Interviewer: The target is a peptidase M15B domain-containing protein from Pseudomonadota.

The target sequence, possibly one domain of that protein, is: MQIRSLHQALGIADDYNDRIGLPLQQEPERLVDAGPDMFDRPQQMTPSTMLAWQGMRDRAASDGITLLLVSAYRGAAYQADVIRRKLDGGRTLEDILRVNAAPGYSEHHTGRALDIATPGDPPLETTFELTAAFAWLSDNADEFGFVLSYPRDSVSAITYEPWHWCFRGD

The starting binder is: DPRGRAAMKNYGKFTREEFLEYLVRMRDYHEARYQEALAKSAGPADLSPEGEEAHLFFLRLESLVDSVAEDFAEAAQ

Co-folded model of the target and the binder:
């Protein structure tokens, strides 16, 4: 609940968002089991996100495109734990925050954001933009309520992430 | 020819352990790219765009490897 307390415990400056400009994310009222990801880890989504994901994945499959889930919901406290462990392991806060939003500022906190992969391409690399899956998502994801949150040349502080799609429907 | 990329051809048939082994190879590949770029530079602030890319990929993959490898499968929380 206290994002500021999590930040203080991690050494994240009180003006973190003044430079970054990311929206504070709302934790969902309800999460459902969305099944295992590609690594057999159980994942959660909001109910409407889970239904939309299932529909999109099934439609992609009928078009010959396999969409794999890398990750979905991540809570702010869990994000803080991840950052704490990396600090304890000797990684600098600067490097950690290049690839992890501070607790409270990750779209994954909403239960509506997905990291997506496809067979034949490594997860979480910009090579995803070269895949048939990315082309399919670009043409079809909006029908299911998903948008690419961090496109190339975005004004967002977040670097281009072709794998990160967020459900904006309801 | 990155050794990690060759393993991706059979990605959909890998066990959890094989996926992790693949991720570890990709992490190490990008770490090596980063270290090579760093050695050619005057320091981190002088890193080429390719070196910056390698550093970001390494950091992301390190995070994913750690998450998958820990018994926490904790992404379920």
């Amino acid at each position: 609940m206290q994002i500021r307390s999590l930040h203080q415990a991690l050494g994240i400056a009180d003006d973190y968002n003044d430079r970054i400009g990311l929206p504070l994310q709302q934790e969902p009222e309800r999460l459902v089991d969305a099944g295992p990801d590609m690594f057999d880890r159980p994942q959660q989504m909001t109910p409407s996100t889970m239904l939309a994901w299932q529909g999109m994945r099934d439609r992609a499959a009928s078009d010959g495109i396999t969409l794999l889930l890398v990750s979905a919901y991540r809570g702010a406290a869990y994000q803080a734990d991840v950052i704490r462990r990396k600090l304890d392991g000797g990684r600098t806060l600067e490097d950690i925050l290049r690839v992890n939003a501070a607790p409270g500022y990750s779209e994954h906190h909403t239960g509506r954001a997905l990291d997506i992969a496809t067979p034949g391409d490594p997860p979480l690399e910009t090579t995803f933009e070269l895949t048939a899956a990315f082309a399919w998502l670009s043409d079809n994801a909006d029908e299911f309520g998903f948008v690419l949150s961090y496109p190339r040349d975005s004004v967002s502080a977040i670097t281009y992430e072709p794998w990160h799609w967020c459900f904006r429907g309801d | 020819d990155p050794r990690g990329r060759a393993a991706m051809k059979n990605y959909g048939k890998f066990t959890r352990e094989e996926f992790l082994e693949y991720l570890v190879r990709m992490r190490d590949y990008h770490e090596a790219r980063y270290q090579e770029a760093l050695a050619k530079s005057a320091g981190p602030a002088d890193l080429s765009p390719e070196g910056e890319e390698a550093h970001l990929f390494f950091l992301r993959l390190e995070s994913l490897v750690d998450s998958v490898a820990e018994d926490f499968a904790e992404a379920a929380q």

Designer: All structures and binding outcomes here are computed predictions, and none has been measured by experiment.

Interviewer: The first variant has two mutations in the binder's third helix, Leu64 to Ala and Ala76 to Glu. How does it fare?

Designer: Predicted binding is reduced, so the starting design remains the incumbent. Leu64 sits against a hydrophobic patch formed by the target's Phe39, Val70, Pro123 and Leu124, while Ala76 has no consistent partner. Shortening the leucine probably leaves that patch poorly covered. However, the variant cannot be placed reliably on the target, and neither mutation is tested alone.

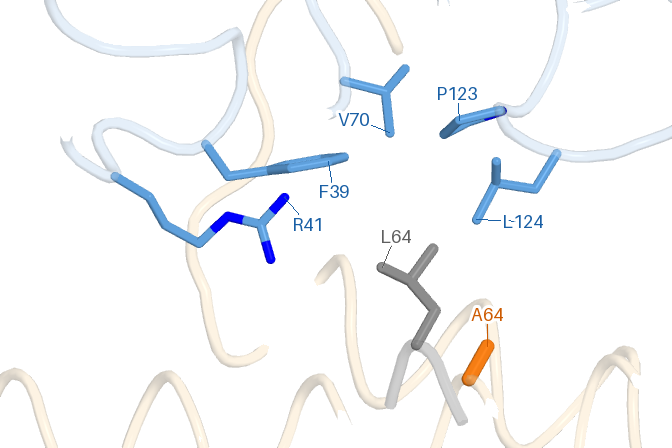
Binder Leu64 to Ala, with the old side chain gray, the new one orange, and target residues including Phe39, Val70, Pro123 and Leu124 blue. In every panel, a dashed line is a polar contact in that particular model; the text counts only contacts that most of the models share.

Interviewer: What about Tyr11 to Phe, in the binder's first helix?

Designer: It ranks about level and is not kept. Tyrosine touches the target's Met38, Leu68 and Pro119, whereas phenylalanine, lacking the hydroxyl, retains only Pro119. A new contact between binder Arg16 and target Phe39 may offset the loss.

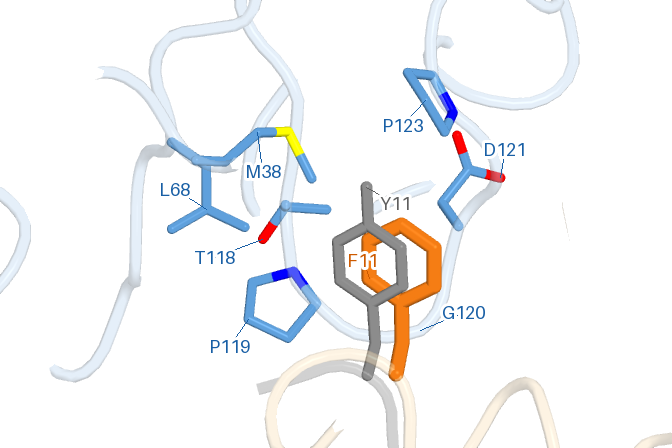
Binder Tyr11 to Phe, with target Met38, Leu68 and Pro119 among the residues shown.

Interviewer: And the binder's Arg60 to Phe, in the third helix?

Designer: Predicted affinity decreases sharply, and the incumbent stays. Arg60 lies against the target's Val99, Leu124 and Trp163. Those neighbours are hydrophobic, but a broad, rigid ring may not fit where a flexible chain does. With no dependable pose for the variant, that remains an inference.

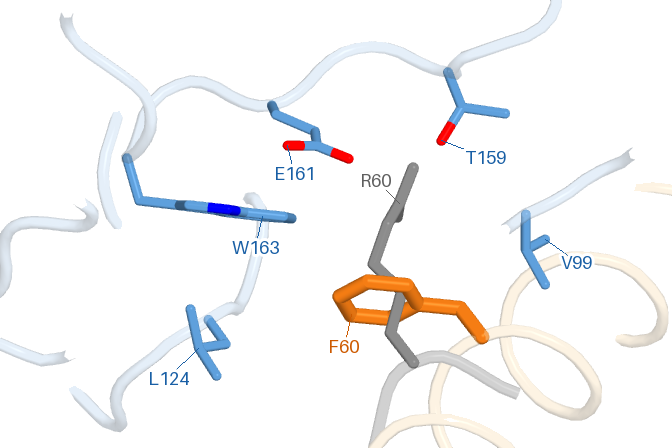
Binder Arg60 to Phe near target Val99, Leu124, Thr159 and Trp163.

Interviewer: What does Phe19 to Lys do in the binder's second helix?

Designer: Predicted binding is greatly improved, making this the incumbent. Phenylalanine simply rests against target Phe39. Lysine keeps that contact while adding a salt bridge to target Asp40 and a hydrogen bond to the backbone of target Met38. A hydrocarbon stem with a positive tip seems well matched to an aromatic ring beside an acid.

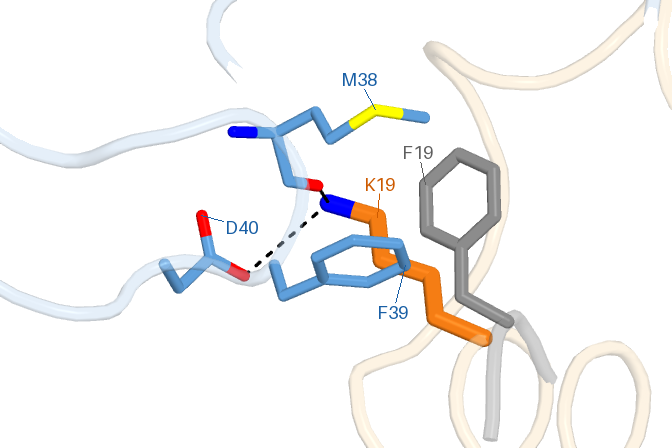
Binder Phe19 to Lys beside target Met38, Phe39 and Asp40.

Interviewer: With Lys19 carried forward, how does Leu56 to Gln rank, in the third helix?

Designer: About the same, so leucine stays. The side chain's contact shifts from target Arg98 to Val99, and binder His55 loses its hydrogen bond to that arginine. The site appears to tolerate a polar residue.

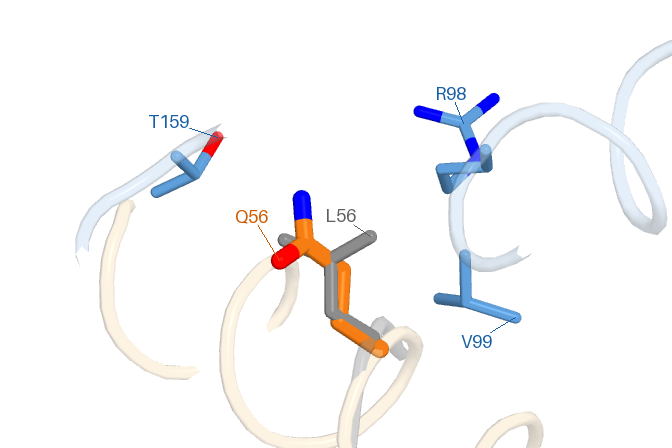
Binder Leu56 to Gln with target Arg98, Val99 and Thr159.

Interviewer: What follows from reversing a charge in the binder's first helix, Arg5 to Glu?

Designer: Predicted binding is essentially unchanged, and the incumbent holds. Arginine touches the target's Gly120 and Pro122, while glutamate finds no lasting partner. Those loop contacts apparently contribute little here.

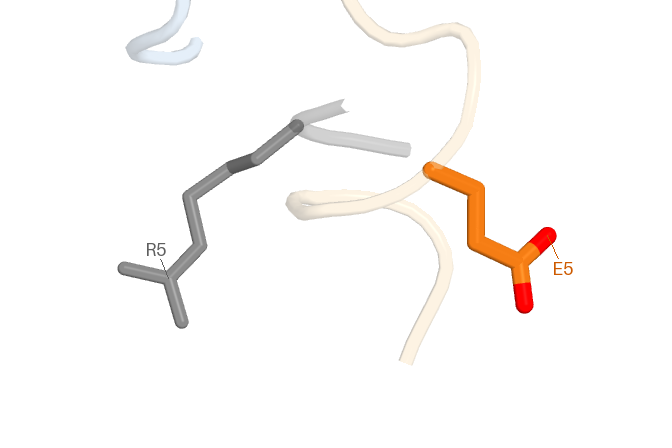
Binder Arg5 to Glu, with the old binder laid onto the new pose and no target residue close enough to draw.

Interviewer: How about Val68 to Gln, in the binder's third helix?

Designer: That ranks far lower and is dropped. Valine nestles against the target's Phe39 and Arg41. Glutamine still touches Phe39 and hydrogen bonds to its backbone, but loses Arg41, and binder Leu59 loses target Arg91. The new bond probably cannot repay the loss of a compact nonpolar fit, especially since an amide must shed water to enter an interface.

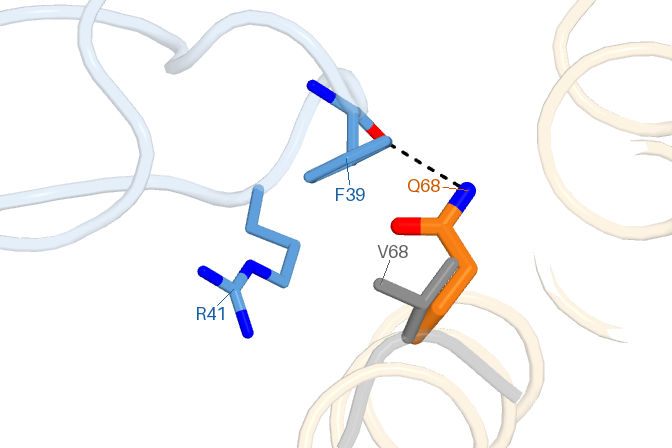
Binder Val68 to Gln beside target Phe39 and Arg41.

Interviewer: And Lys9 to Arg, in the binder's first helix?

Designer: Predicted affinity holds steady, so lysine remains. It contacts target Gly120, whereas arginine only grazes Pro119 and Gly120. Neither target residue offers a negative charge to pair with.

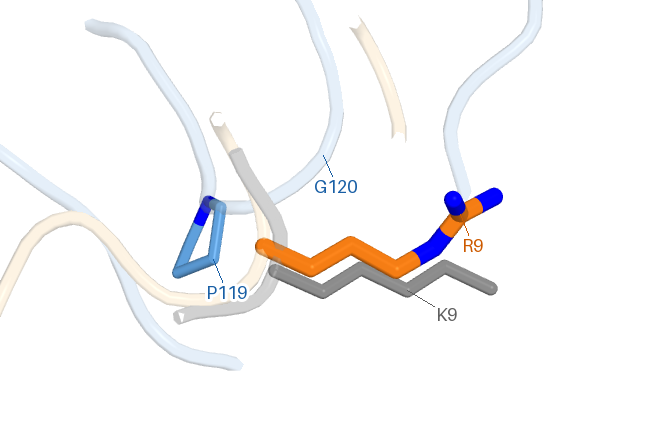
Binder Lys9 to Arg near target Pro119 and Gly120.

Interviewer: What happens when Tyr11 to Phe is made in the binder that carries Lys19?

Designer: This time predicted affinity increases, and the variant becomes the incumbent. Here tyrosine touches target Met38 and Leu68 and hydrogen bonds to the Met38 backbone. Phenylalanine instead settles against Met38 and Phe39, a suitably nonpolar pair. Binder Met8 gains a backbone hydrogen bond with target Gly120 and contact with Asp121, though binder Leu59 loses target Arg91. Lys19 engages the same target loop as Phe11, which may explain why the mutation now helps.

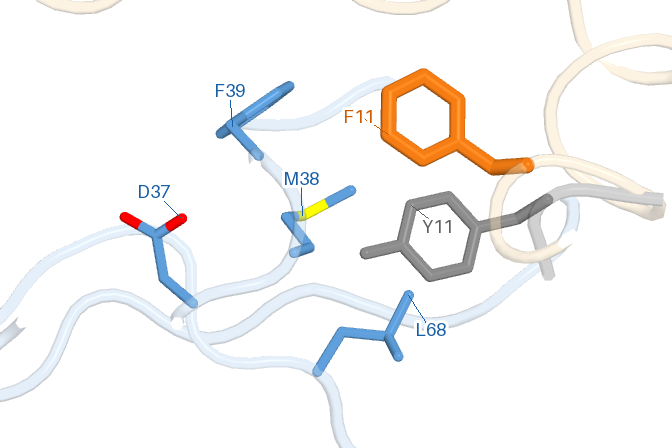
Binder Tyr11 to Phe with target Asp37, Met38, Phe39 and Leu68.

Interviewer: Where does Asp71 to Ala, in the binder's third helix, rank?

Designer: Roughly level with the incumbent, which stays. Both side chains touch target Arg41. The aspartate shows no salt bridge to it, which may be why its charge is dispensable.

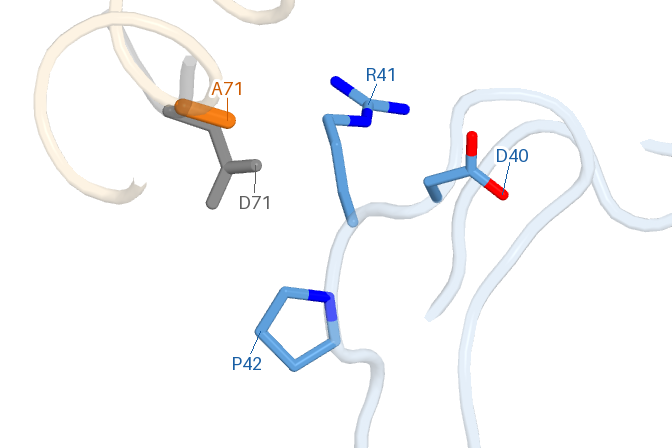
Binder Asp71 to Ala near target Asp40, Arg41 and Pro42.

Interviewer: In the same helix, what about Phe57 to Thr?

Designer: Predicted binding is improved, and Thr57 is carried forward. Both residues touch target Glu125, so the local contact does not explain it. Elsewhere, binder Leu59 gains contact with target Arg91, while binder Arg60 meets target Leu124 and hydrogen bonds to Thr159. Removing the bulky ring may let the helix seat better.

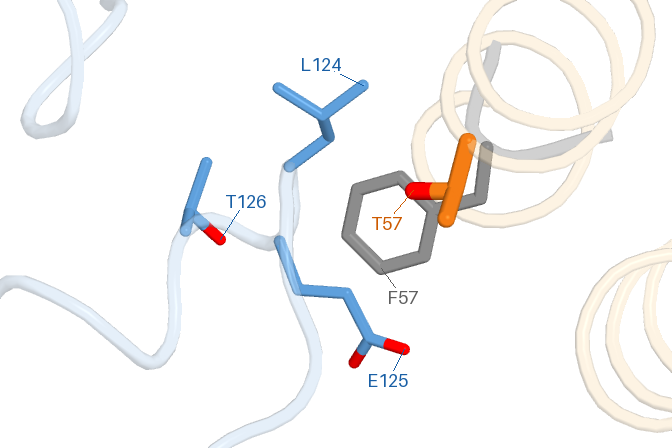
Binder Phe57 to Thr beside target Leu124, Glu125 and Thr126.

Interviewer: Back in the binder's first helix, how does Arg5 to Ile do?

Designer: It leaves predicted binding about where it is and is not adopted. In this incumbent, arginine only brushes target Gly120 and Pro122, and isoleucine scarcely reaches Gly120, so there seems little for a hydrophobic group to bury. Binder Tyr22 gains contact with target Pro123 without evident benefit.

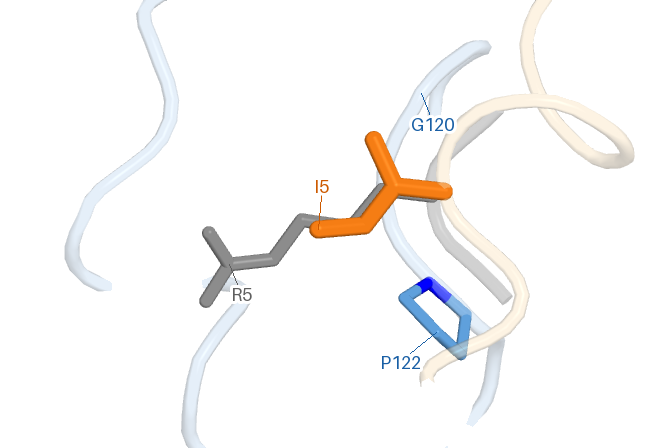
Binder Arg5 to Ile near target Gly120 and Pro122.

Interviewer: What does Glu70 to Lys do in the binder's third helix?

Designer: The ranking hardly moves, and glutamate stays. A salt bridge with target Arg85 gives way to a contact between like charges, and binder Met8 loses its backbone bond to target Gly120. Gains elsewhere may compensate: binder Arg3 forms a salt bridge with target Glu125 and a hydrogen bond with Thr127, and binder Arg16 bonds to the backbone of target Asp40.

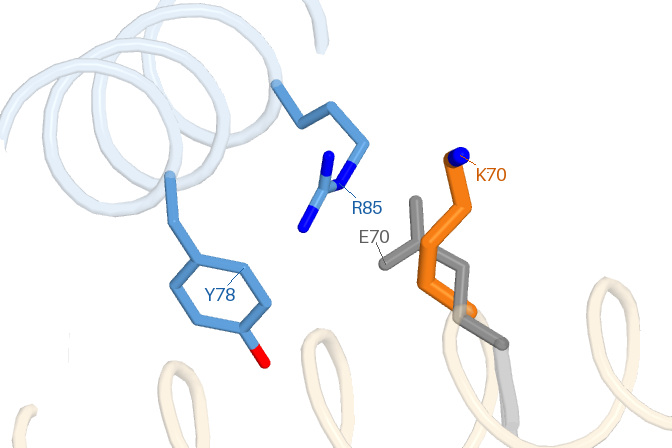
Binder Glu70 to Lys with target Tyr78 and Arg85.

Interviewer: How does the binder fare with Arg3 to Asp, in a loop near its start, together with Phe72 to Tyr, in the third helix?

Designer: It ranks higher, and both mutations enter the incumbent. Phe72 has no stable contact, but tyrosine leans on target Phe39 and hydrogen bonds to its backbone, something a hydroxyl makes possible. Binder position 3 only skims target Pro122 either way. Binder Arg5 also gains a salt bridge to target Asp121, binder Arg16 a hydrogen bond to the target's Asp40 backbone, and binder Glu53 contact with target Thr126. Tyrosine offers the more direct explanation, but the credit cannot be separated.

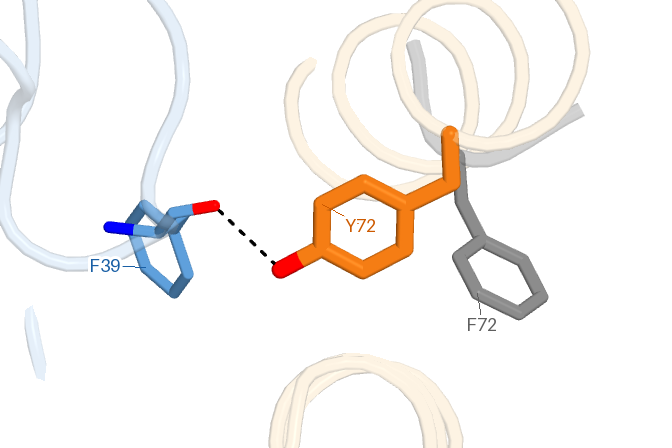
Binder Phe72 to Tyr beside target Phe39.

Interviewer: And Met8 to Tyr in the binder's first helix, combined with Ser63 to Asn in its third?

Designer: Predicted affinity is about the same, so neither is kept. Tyrosine retains methionine's neighbours and adds target Pro119 and Pro122, trading the Gly120 hydrogen bond for bonds to the target backbone at Thr118 and Asp121. Asparagine keeps serine's bond to target Lys86 and adds Asn100. Binder Arg5 and Glu53 gain polar links along the target's Glu125 to Thr127 stretch, but binder Leu56 and Thr57 lose target Val99 and Glu125, respectively. The gains and losses may cancel.

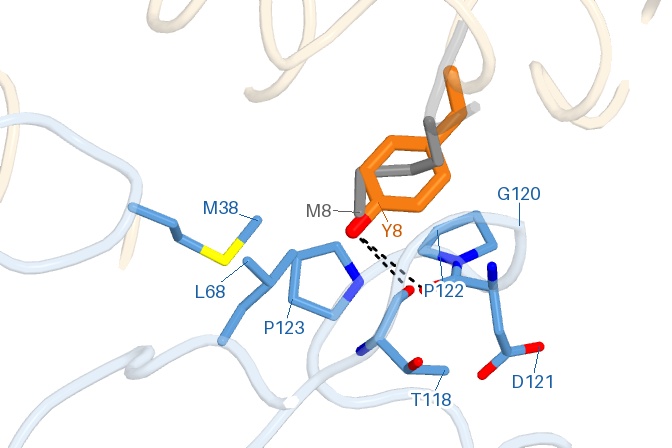
Binder Met8 to Tyr among target residues including Met38, Thr118, Asp121 and Pro122.

Interviewer: What comes of Glu62 to Gln, in the binder's third helix?

Designer: Predicted binding is effectively unchanged, and the incumbent stands. Glutamate forms salt bridges with target Lys86 and Arg91, while neutral glutamine touches and hydrogen bonds to Arg91. Binder Asp66 takes over both salt bridges, plausibly covering for the missing charge. Binder Leu56 loses target Val99.

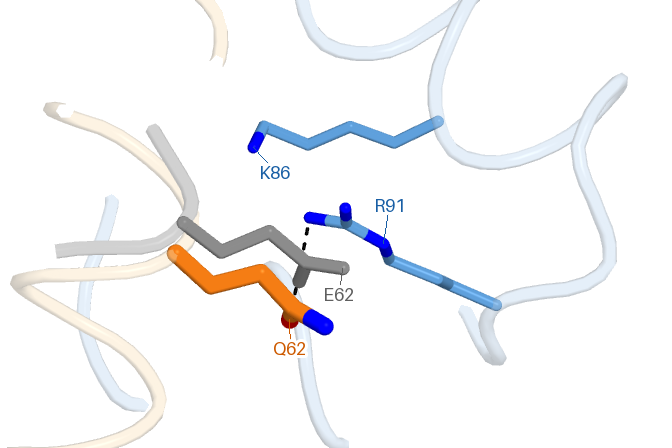
Binder Glu62 to Gln with target Lys86 and Arg91.

Interviewer: How about Leu56 to Asp, in that same helix?

Designer: It ranks alongside the incumbent without replacing it. Leucine touches the target's Arg98, Val99 and Thr159. Aspartate keeps Val99 and forms a salt bridge with Arg98, while binder Glu53 and Arg60 gain hydrogen bonds to target Thr126 and the Leu124 backbone, respectively. Polar pairing seems a fair exchange for nonpolar contact here.

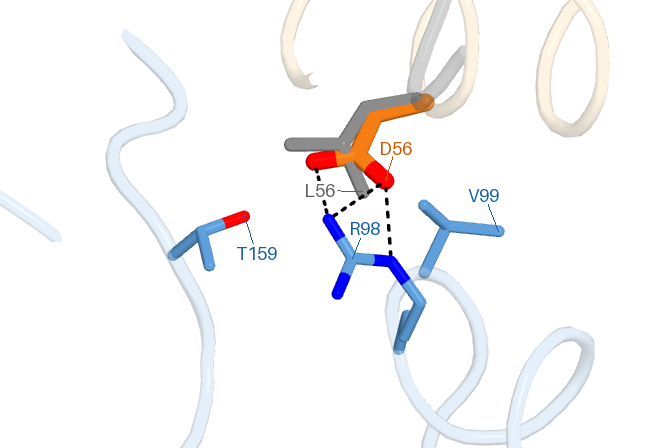
Binder Leu56 to Asp beside target Arg98, Val99 and Thr159.

Interviewer: And the binder's Arg60 to Ser?

Designer: There is no clear shift in predicted affinity, so arginine remains. It contacts target Val99, Leu124 and Trp163 and hydrogen bonds to Thr159, whereas serine hardly reaches Val99 and Leu124. Binder Glu53 gains a hydrogen bond to target Thr126. Arginine thus looks dispensable here, suggesting that phenylalanine's trouble is its shape, although that variant has a different background.

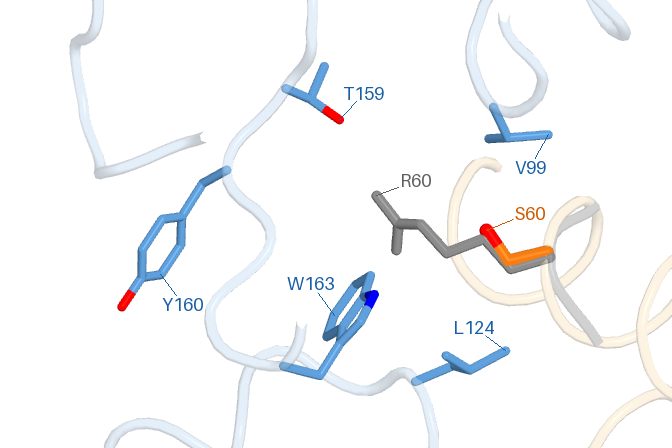
Binder Arg60 to Ser near target Val99, Leu124, Thr159 and Trp163.

Interviewer: Which design ranks highest overall?

Designer: The incumbent carrying Arg3 to Asp, Tyr11 to Phe, Phe19 to Lys, Phe57 to Thr and Phe72 to Tyr. It ranks far above the start, and its interface is predicted with confidence.

Its sequence is: DPDGRAAMKNFGKFTREEKLEYLVRMRDYHEARYQEALAKSAGPADLSPEGEEAHLTFLRLESLVDSVAEDYAEAAQ

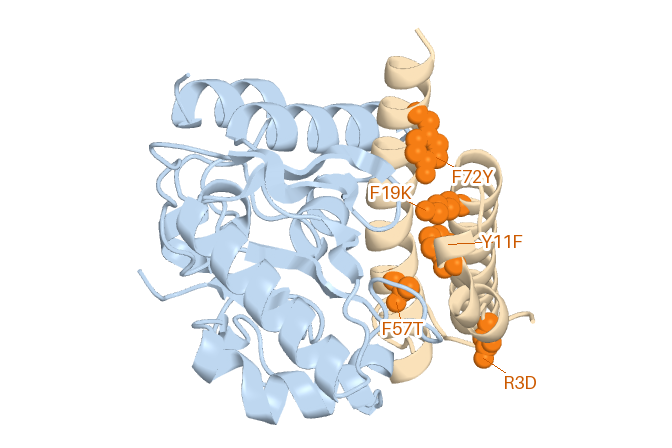
The whole final complex, with the target pale blue, the binder pale orange and the side chains that differ from the start as orange spheres.

Interviewer: What does this target want from a binder?

Designer: The predictions favor surrounding the target's Phe39 with nonpolar contact while pairing with the polar groups beside it. On the binder, that means valine at 68, probably leucine at 64, and lysine at 19 to reach target Asp40. Phenylalanine at 11 helps once that lysine is present. Tyrosine at 72 joins the same cluster, though its support comes jointly with Asp3. At 57, threonine is preferred to phenylalanine.

Binder Glu52, Glu62 and Glu70 complement the target's basic Arg98, Lys86, Arg91 and Arg85, yet the charges at 62 and 70 are individually replaceable. Binder positions 5 and 56 also accept quite different side chains.

The predictions argue against phenylalanine at 60, glutamine at 68 and, less certainly, alanine at 64. Across these variants, a good fit appears to matter more than simply adding hydrogen bonds.